Designing a minibinder against Podosporapepsin

The binder covers a largely hydrophobic surface of Podosporapepsin, from Plectosphaerellaceae, where strands and neighbouring loops expose several aromatic side chains. All structures and shifts in binding described here come from computation, and none has been checked by experiment.

Target sequence: MPALASPVFTSNLQAGRPGNYNFGFVARNEYTGRIGYTPVTKRNPYWEIKVDGTQIGGGEYNKTTTLDRVIVDTGTTLLMLPDEHVDAYYDQVEGARFSPSWAAYLFPCDATLPDWTFGLGDYRGKVPGRYVRYNQVNETHCFGGIQSSAGIPFAIFGAALLKAQFAVFDYVEADREGAAKGLASRISR

Starting binder, 65 residues: QPPIILREGESKTRKYKLMNPGELYELALEIVENNPGSNLVDLIVIIDADDDGEQTLTIKVSRKR

The predicted pose of the binder on its target:
């Protein structure tokens, strides 16, 4: 059977403009730095990884055991996390509050949003705070791009994160377990 | 929907709904399978996504040789 040149594909989503997916190769001109690879504990239809720590803004990097199951999902819009991580993020956003009627965190649209950082071993990936603003819900308040994953057994790295990351979905050992997921800083255009 | 089949130098464009990683990869493999004998270096599969990455996918597929 015919096959791709290499059993990989990449996600290069952009904020405020169309992005792309490449199949069969990794384009070096689409990212900066080195790709931080991590094992995938489950692939297809989603890529499940373990995230070992987080950092909010200029705060400390905190190790965690509550992000042992994170799916990387090109089909999901939001960055969805366990409540402890969502609450910790919005504690740093002036005027942010959980809205029972929206079942979501909202915040004043002019609020300063800290960056959100995650870790995979030595790799650190950053979601700029400006990407956390998803939609405006009224004249003064915005819907957060980071929301609770309550009710599901895993966190989700959706487009809110993927538009800040160059993602490599590597099937290089697809005839066995242990396929790899790579992340790098995306070249912003 | 007919399969994407390309002659040398031909390009086709199609729109799809949002897809998870497994669906994206399976679509790419289907296109390769339906164009046997093509040089994979010359079969370029590009799936565009908007700024949210999940609203509309436009596939532009070109065959060079």
């Amino acid at each position: 059977m015919p096959a791709l040149a290499s059993p990989v594909f990449t996600s290069n989503l952009q904020a405020g403009r169309p992005g792309n997916y490449n199949f069969g190769f990794v384009a070096r001109n689409e990212y900066t730095g080195r790709i931080g690879y991590t094992p995938v504990t489950k692939r297809n239809p989603y890529w499940e990884i373990k995230v070992d720590g987080t950092q909010i803004g200029g705060g400390e990097y905190n190790k965690t055991t509550t992000l042992d199951r994170v799916i990387v999902d090109t089909g999901t819009t939001l960055l969805m996390l366990p409540d402890e991580h969502v609450d910790a993020y919005y504690d740093q956003v002036e005027g942010a509050r959980f809205s029972p009627s929206w079942a979501a965190y909202l915040f004043p649209c002019d609020a300063t949003l800290p960056d959100w950082t995650f870790g995979l071993g030595d790799y650190r990936g950053k979601v700029p705070g400006r990407y956390v603003r998803y939609n405006q819900v009224n004249e003064t308040h915005c819907f957060g791009g980071i929301q609770s994953s309550a009710g599901i057994p895993f966190a989700i790295f959706g487009a809110a994160l993927l538009k800040a990351q160059f993602a490599v979905f590597d099937y290089v050992e697809a005839d066995r377990e242990g396929a790899a997921k790579g992340l790098a800083s995306r070249i912003s255009r | 929907q007919p399969p994407i089949i390309l002659r040398e130098g031909e390009s086709k464009t199609r729109k799809y709904k949002l897809m998870n990683p497994g669906e994206l990869y399976e679509l790419a493999l289907e296109i390769v399978e339906n164009n046997p004998g093509s040089n994979l270096v010359d079969l370029i599969v590009i799936i565009d996504a908007d700024d949210d990455g999940e609203q509309t996918l436009t596939i532009k597929v070109s065959r060079k040789r």

Each candidate modifies the working design, the best so far, and is compared with it. Numbered positions always belong to the binder.

1. What follows from M to N at position 19, I to V at 46, D to P at 50 and L to I at 57? Loop residue M19 hydrogen-bonds through its backbone to target T74. In the binder's strands, I46 and L57 graze target N20 and Y21 respectively, while D50 makes no lasting contact. The candidate is predicted to bind much more weakly and cannot be placed reliably. Proline may disrupt the strand, but any of the four substitutions could contribute.

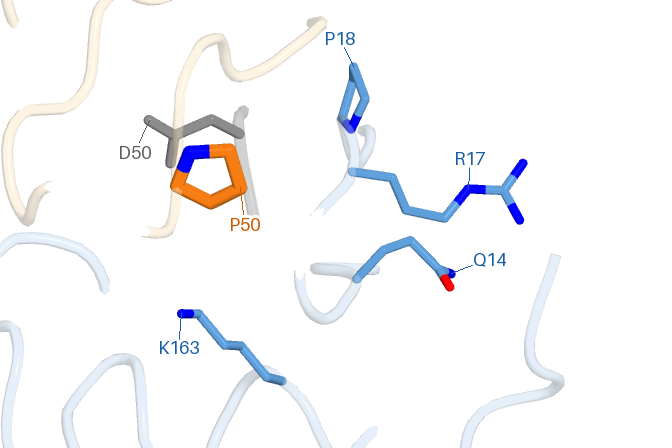
D to P at position 50, with the old side chain gray, the new one orange, and target Q14, R17, P18 and K163 blue. Throughout, dashed lines are the polar contacts of just the one model drawn; the description keeps to bonds found in a majority of the models.

2. Does D to N at position 51, a loop site with no regular target contact, matter? Predicted binding is about the same, and the working design stays. Asparagine finds no partner either, suggesting that this charge matters little.

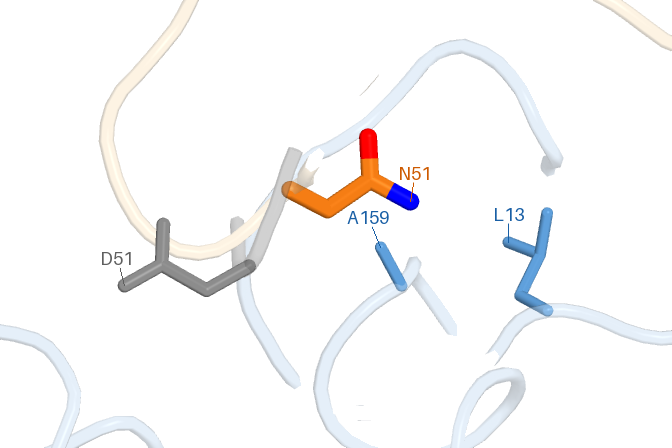
D to N at position 51, overlaid, with target L13 and A159.

3. How about L to E at position 24, I to V at 47 and E to S at 54? Helix residue L24 rests against target F9, Y21, F23 and T74. On the binder's strands, I47 meets target Y21 and E54 has no steady partner. This combination is predicted to weaken binding, and its placement is uncertain. Burying a charge among aromatic rings is a plausible cause.

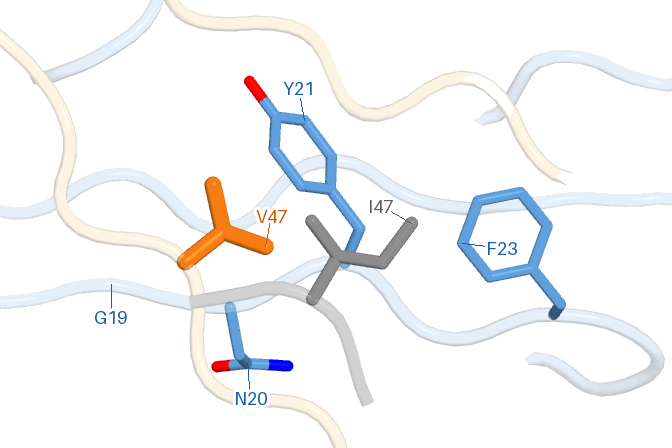
I to V at position 47, laid onto the earlier pose, with target G19, N20, Y21 and F23.

4. What does M to S at position 19 do alone, where the backbone bonds to target T74? The candidate is far less likely to bind, by the model, and no dependable arrangement emerges. Serine has the same backbone groups, so methionine's side chain may help shape the loop.

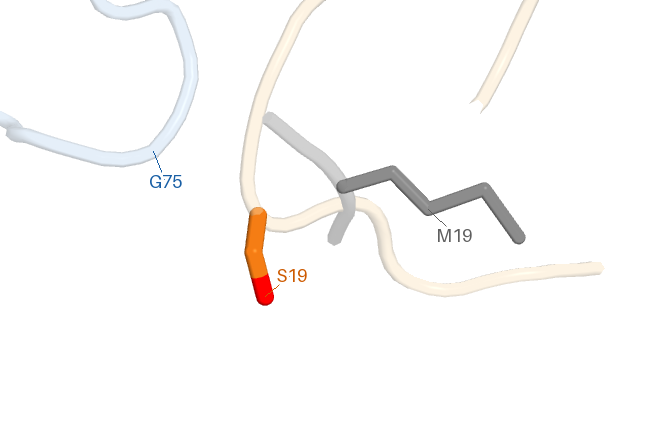
M to S at position 19, with target G75.

5. What happens with P to H at position 21? This helix proline nestles among target F9, W47, D73 and F169. The substitution is predicted to destabilize the complex greatly, leaving the new contacts uncertain. The larger, more polar histidine probably fits this pocket poorly.

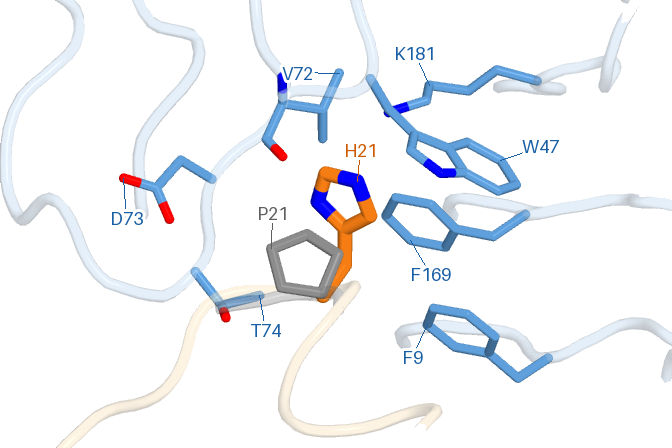
P to H at position 21, with target residues including F9, W47, D73 and F169.

6. What of Y to F at position 25, L to A at 40 and E to Q at 54? Helix residue Y25 lies against target L4, F9 and Y171; binder L40, in a loop, and E54 lack steady contacts. Binding is predicted to weaken sharply, with no trustworthy placement. The tyrosine hydroxyl may matter, although its loss is not tested alone.

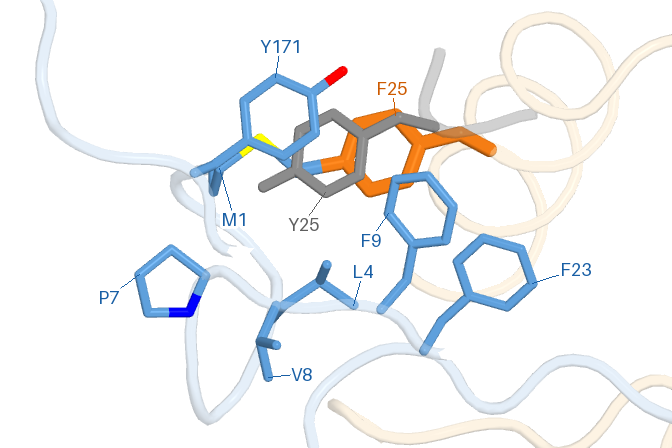
Y to F at position 25, with target residues including L4, P7, F9 and Y171.

7. How does M to Y at position 19, beside target T74, fare? The candidate is predicted to bind more weakly, and its contacts are unresolved. Since small serine also loses ground, methionine's flexible, nonpolar chain may count for more than bulk.

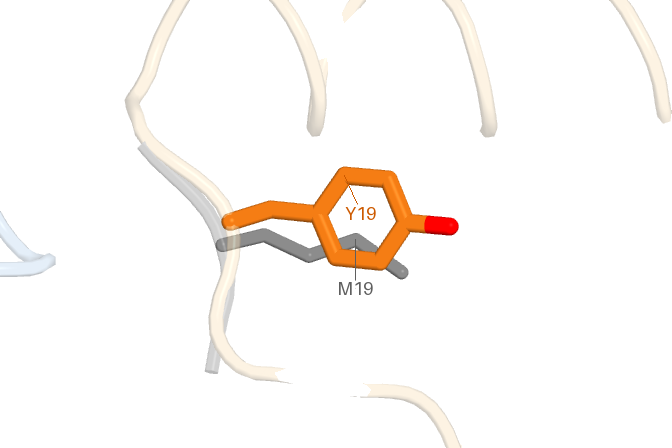
M to Y at position 19, with no target residue near enough to draw.

8. What comes of L to T at position 24, V to S at 32 and L to M at 40? Binder L24 sits in the target's aromatic patch, helix residue V32 covers target P2 and A3, and binder L40 has no regular partner. By the model, binding is much less likely, and no clear binding mode appears. Making two helix contacts more polar probably erodes hydrophobic packing.

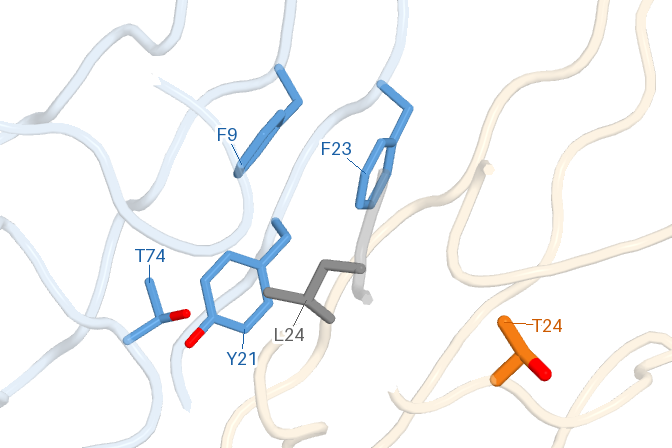
L to T at position 24, laid onto the earlier pose, with target F9, Y21, F23 and T74.

9. What if the second strand takes V to T at position 41, D to G at 42, I to D at 46 and I to V at 47? The first two lack steady contacts, binder I46 brushes target N20, and binder I47 leans on target Y21. The candidate is predicted to bind far more tightly and becomes the working design. Binder T41 and V47 form backbone hydrogen bonds with target A5 and G19 respectively, and V47 touches target L13, G19, N20 and Y21. Binder G42 and D46 only skim the surface. Elsewhere, binder V32, P36 and I44 gain contacts with target L4, P2 and F25 respectively. Better strand pairing is a likely reason, though no single substitution can take the credit.

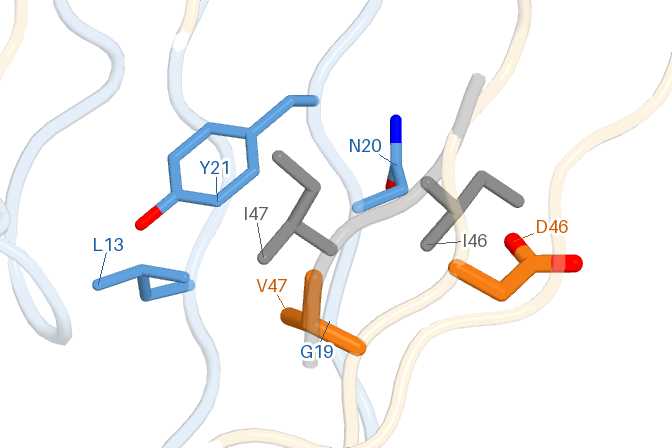
I to V at position 47 and I to D at 46, overlaid, with target L13, G19, N20 and Y21.

10. What results from M to E at position 19, A to L at 28 and E to M at 54? Binder M19 now bonds to target T74 and G75, helix residue A28 touches target F23, and binder E54 has no lasting contact. The set is predicted to destabilize the complex. The binder sits differently: its L28 reaches target F9, Y21 and F23, while its E19 and M54 hold no steady contacts. Losing the loop's bonds or crowding the helix face could be responsible.

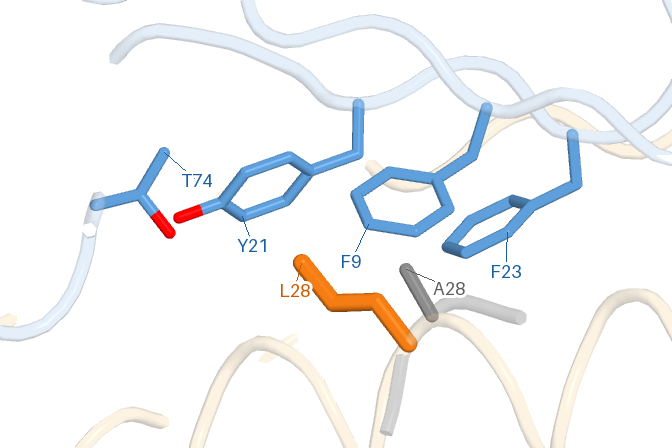
A to L at position 28, overlaid, with target F9, Y21, F23 and T74.

11. Does L to V at position 57, a third-strand site now without steady target contact, change anything? It is predicted to weaken binding. Valine makes no regular contact either, so the interface offers no explanation.

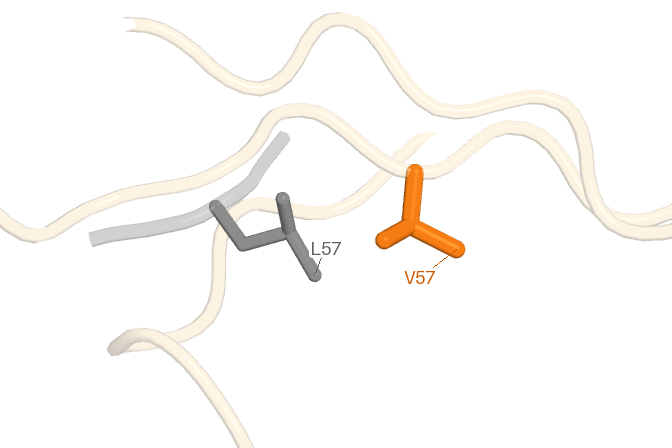
L to V at position 57, overlaid, with no target residue within drawing range.

12. And S to A at position 62, another third-strand site without a regular partner? This is predicted to strengthen binding and is carried forward. The alanine settles against target F25, whose ring probably suits a methyl group better than a hydroxyl.

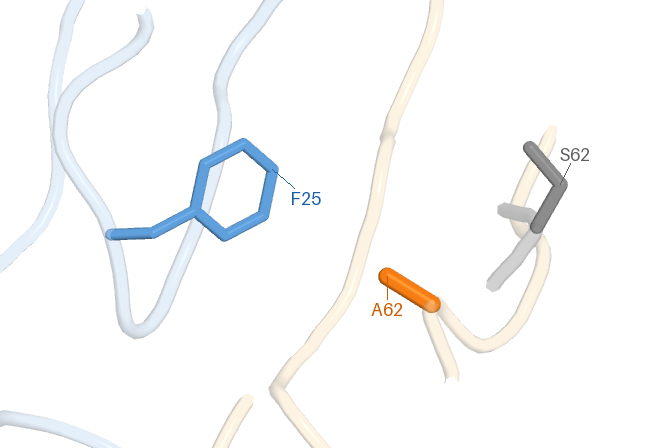
S to A at position 62, overlaid, with target F25.

13. What does Q to L at position 1 do, at a loop tip with no lasting target contact? Predicted binding is essentially unchanged, and the substitution is dropped. Leucine likewise finds nothing to hold.

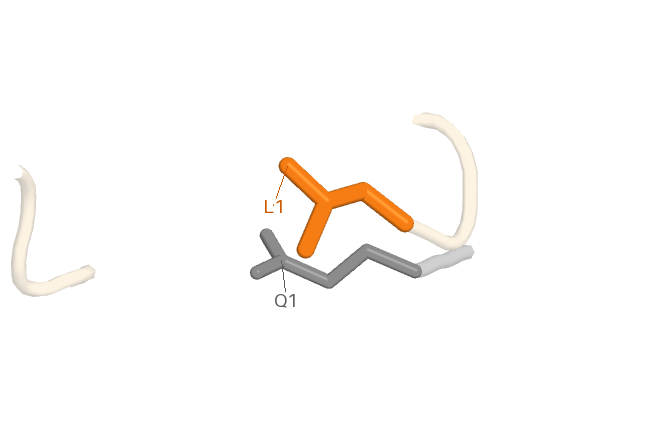
Q to L at position 1, with no target residue close enough to show.

14. How do G to D at position 37 and K to R at both 60 and 64 fare? Neither the loop glycine nor the third-strand lysines steadily touch the target. Together the substitutions are predicted to stabilize the complex, and all enter the working design. The new residues also lack steady contacts, leaving the gain unexplained.

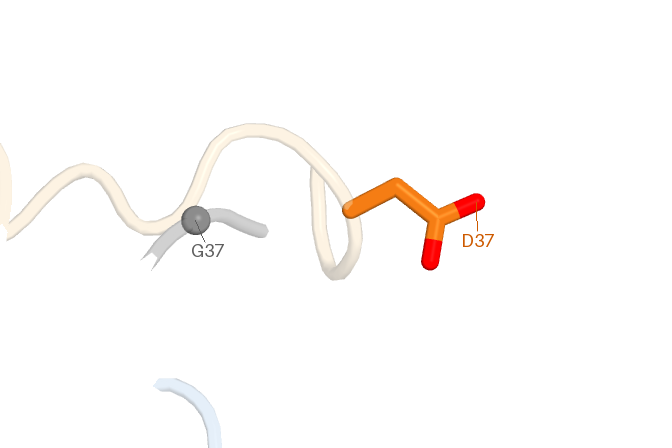
G to D at position 37, overlaid, with no target residue near enough to draw.

15. What about R to L at position 63, where the third strand meets target F25? Predicted binding holds about level, so the working design keeps arginine. Leucine also touches target F25, and binder T41 adds contact with target L4. Either side chain may offer the ring enough nonpolar surface.

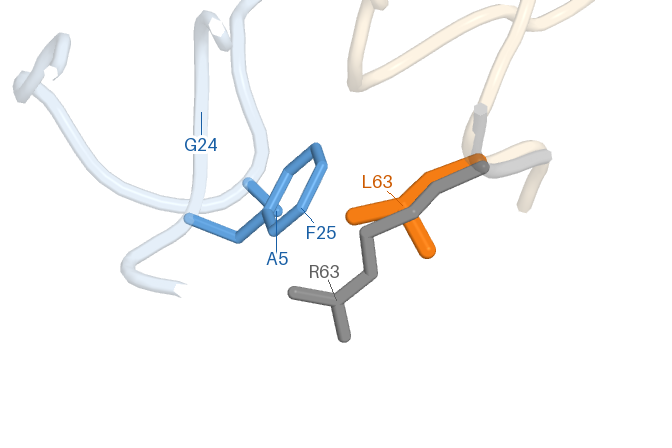
R to L at position 63, with target A5, G24 and F25.

The best design is candidate 14, which also carries the substitutions of candidates 9 and 12. It is predicted to bind far more tightly than the start, with a confidently modelled interface.

Final sequence: QPPIILREGESKTRKYKLMNPGELYELALEIVENNPDSNLTGLIVDVDADDDGEQTLTIRVARRR

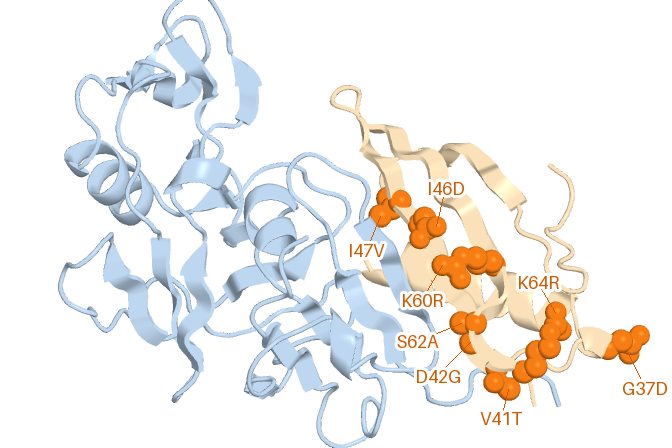
The final complex, with the target pale blue, the binder pale orange and side chains that differ from the start as orange spheres.

The predictions favor a hydrophobic helix face over target L4, F9, Y21 and F23: compact proline at position 21, leucine at 24 and 29, tyrosine at 25, alanine at 28 and valine at 32. Beside it, they favor methionine at 19, whose backbone bonds to target T74 and G75.

They also favor an extended strand, with binder T41, L43, V45 and V47 pairing their backbones with target A5, F23, Y21 and G19 respectively. Target F25 is covered by isoleucine at position 44, alanine at 62 and arginine or leucine at 63. The model argues against replacing binder M19, putting histidine at 21 or shortening binder L57 and, less certainly, against polar or charged side chains at 24 and 32.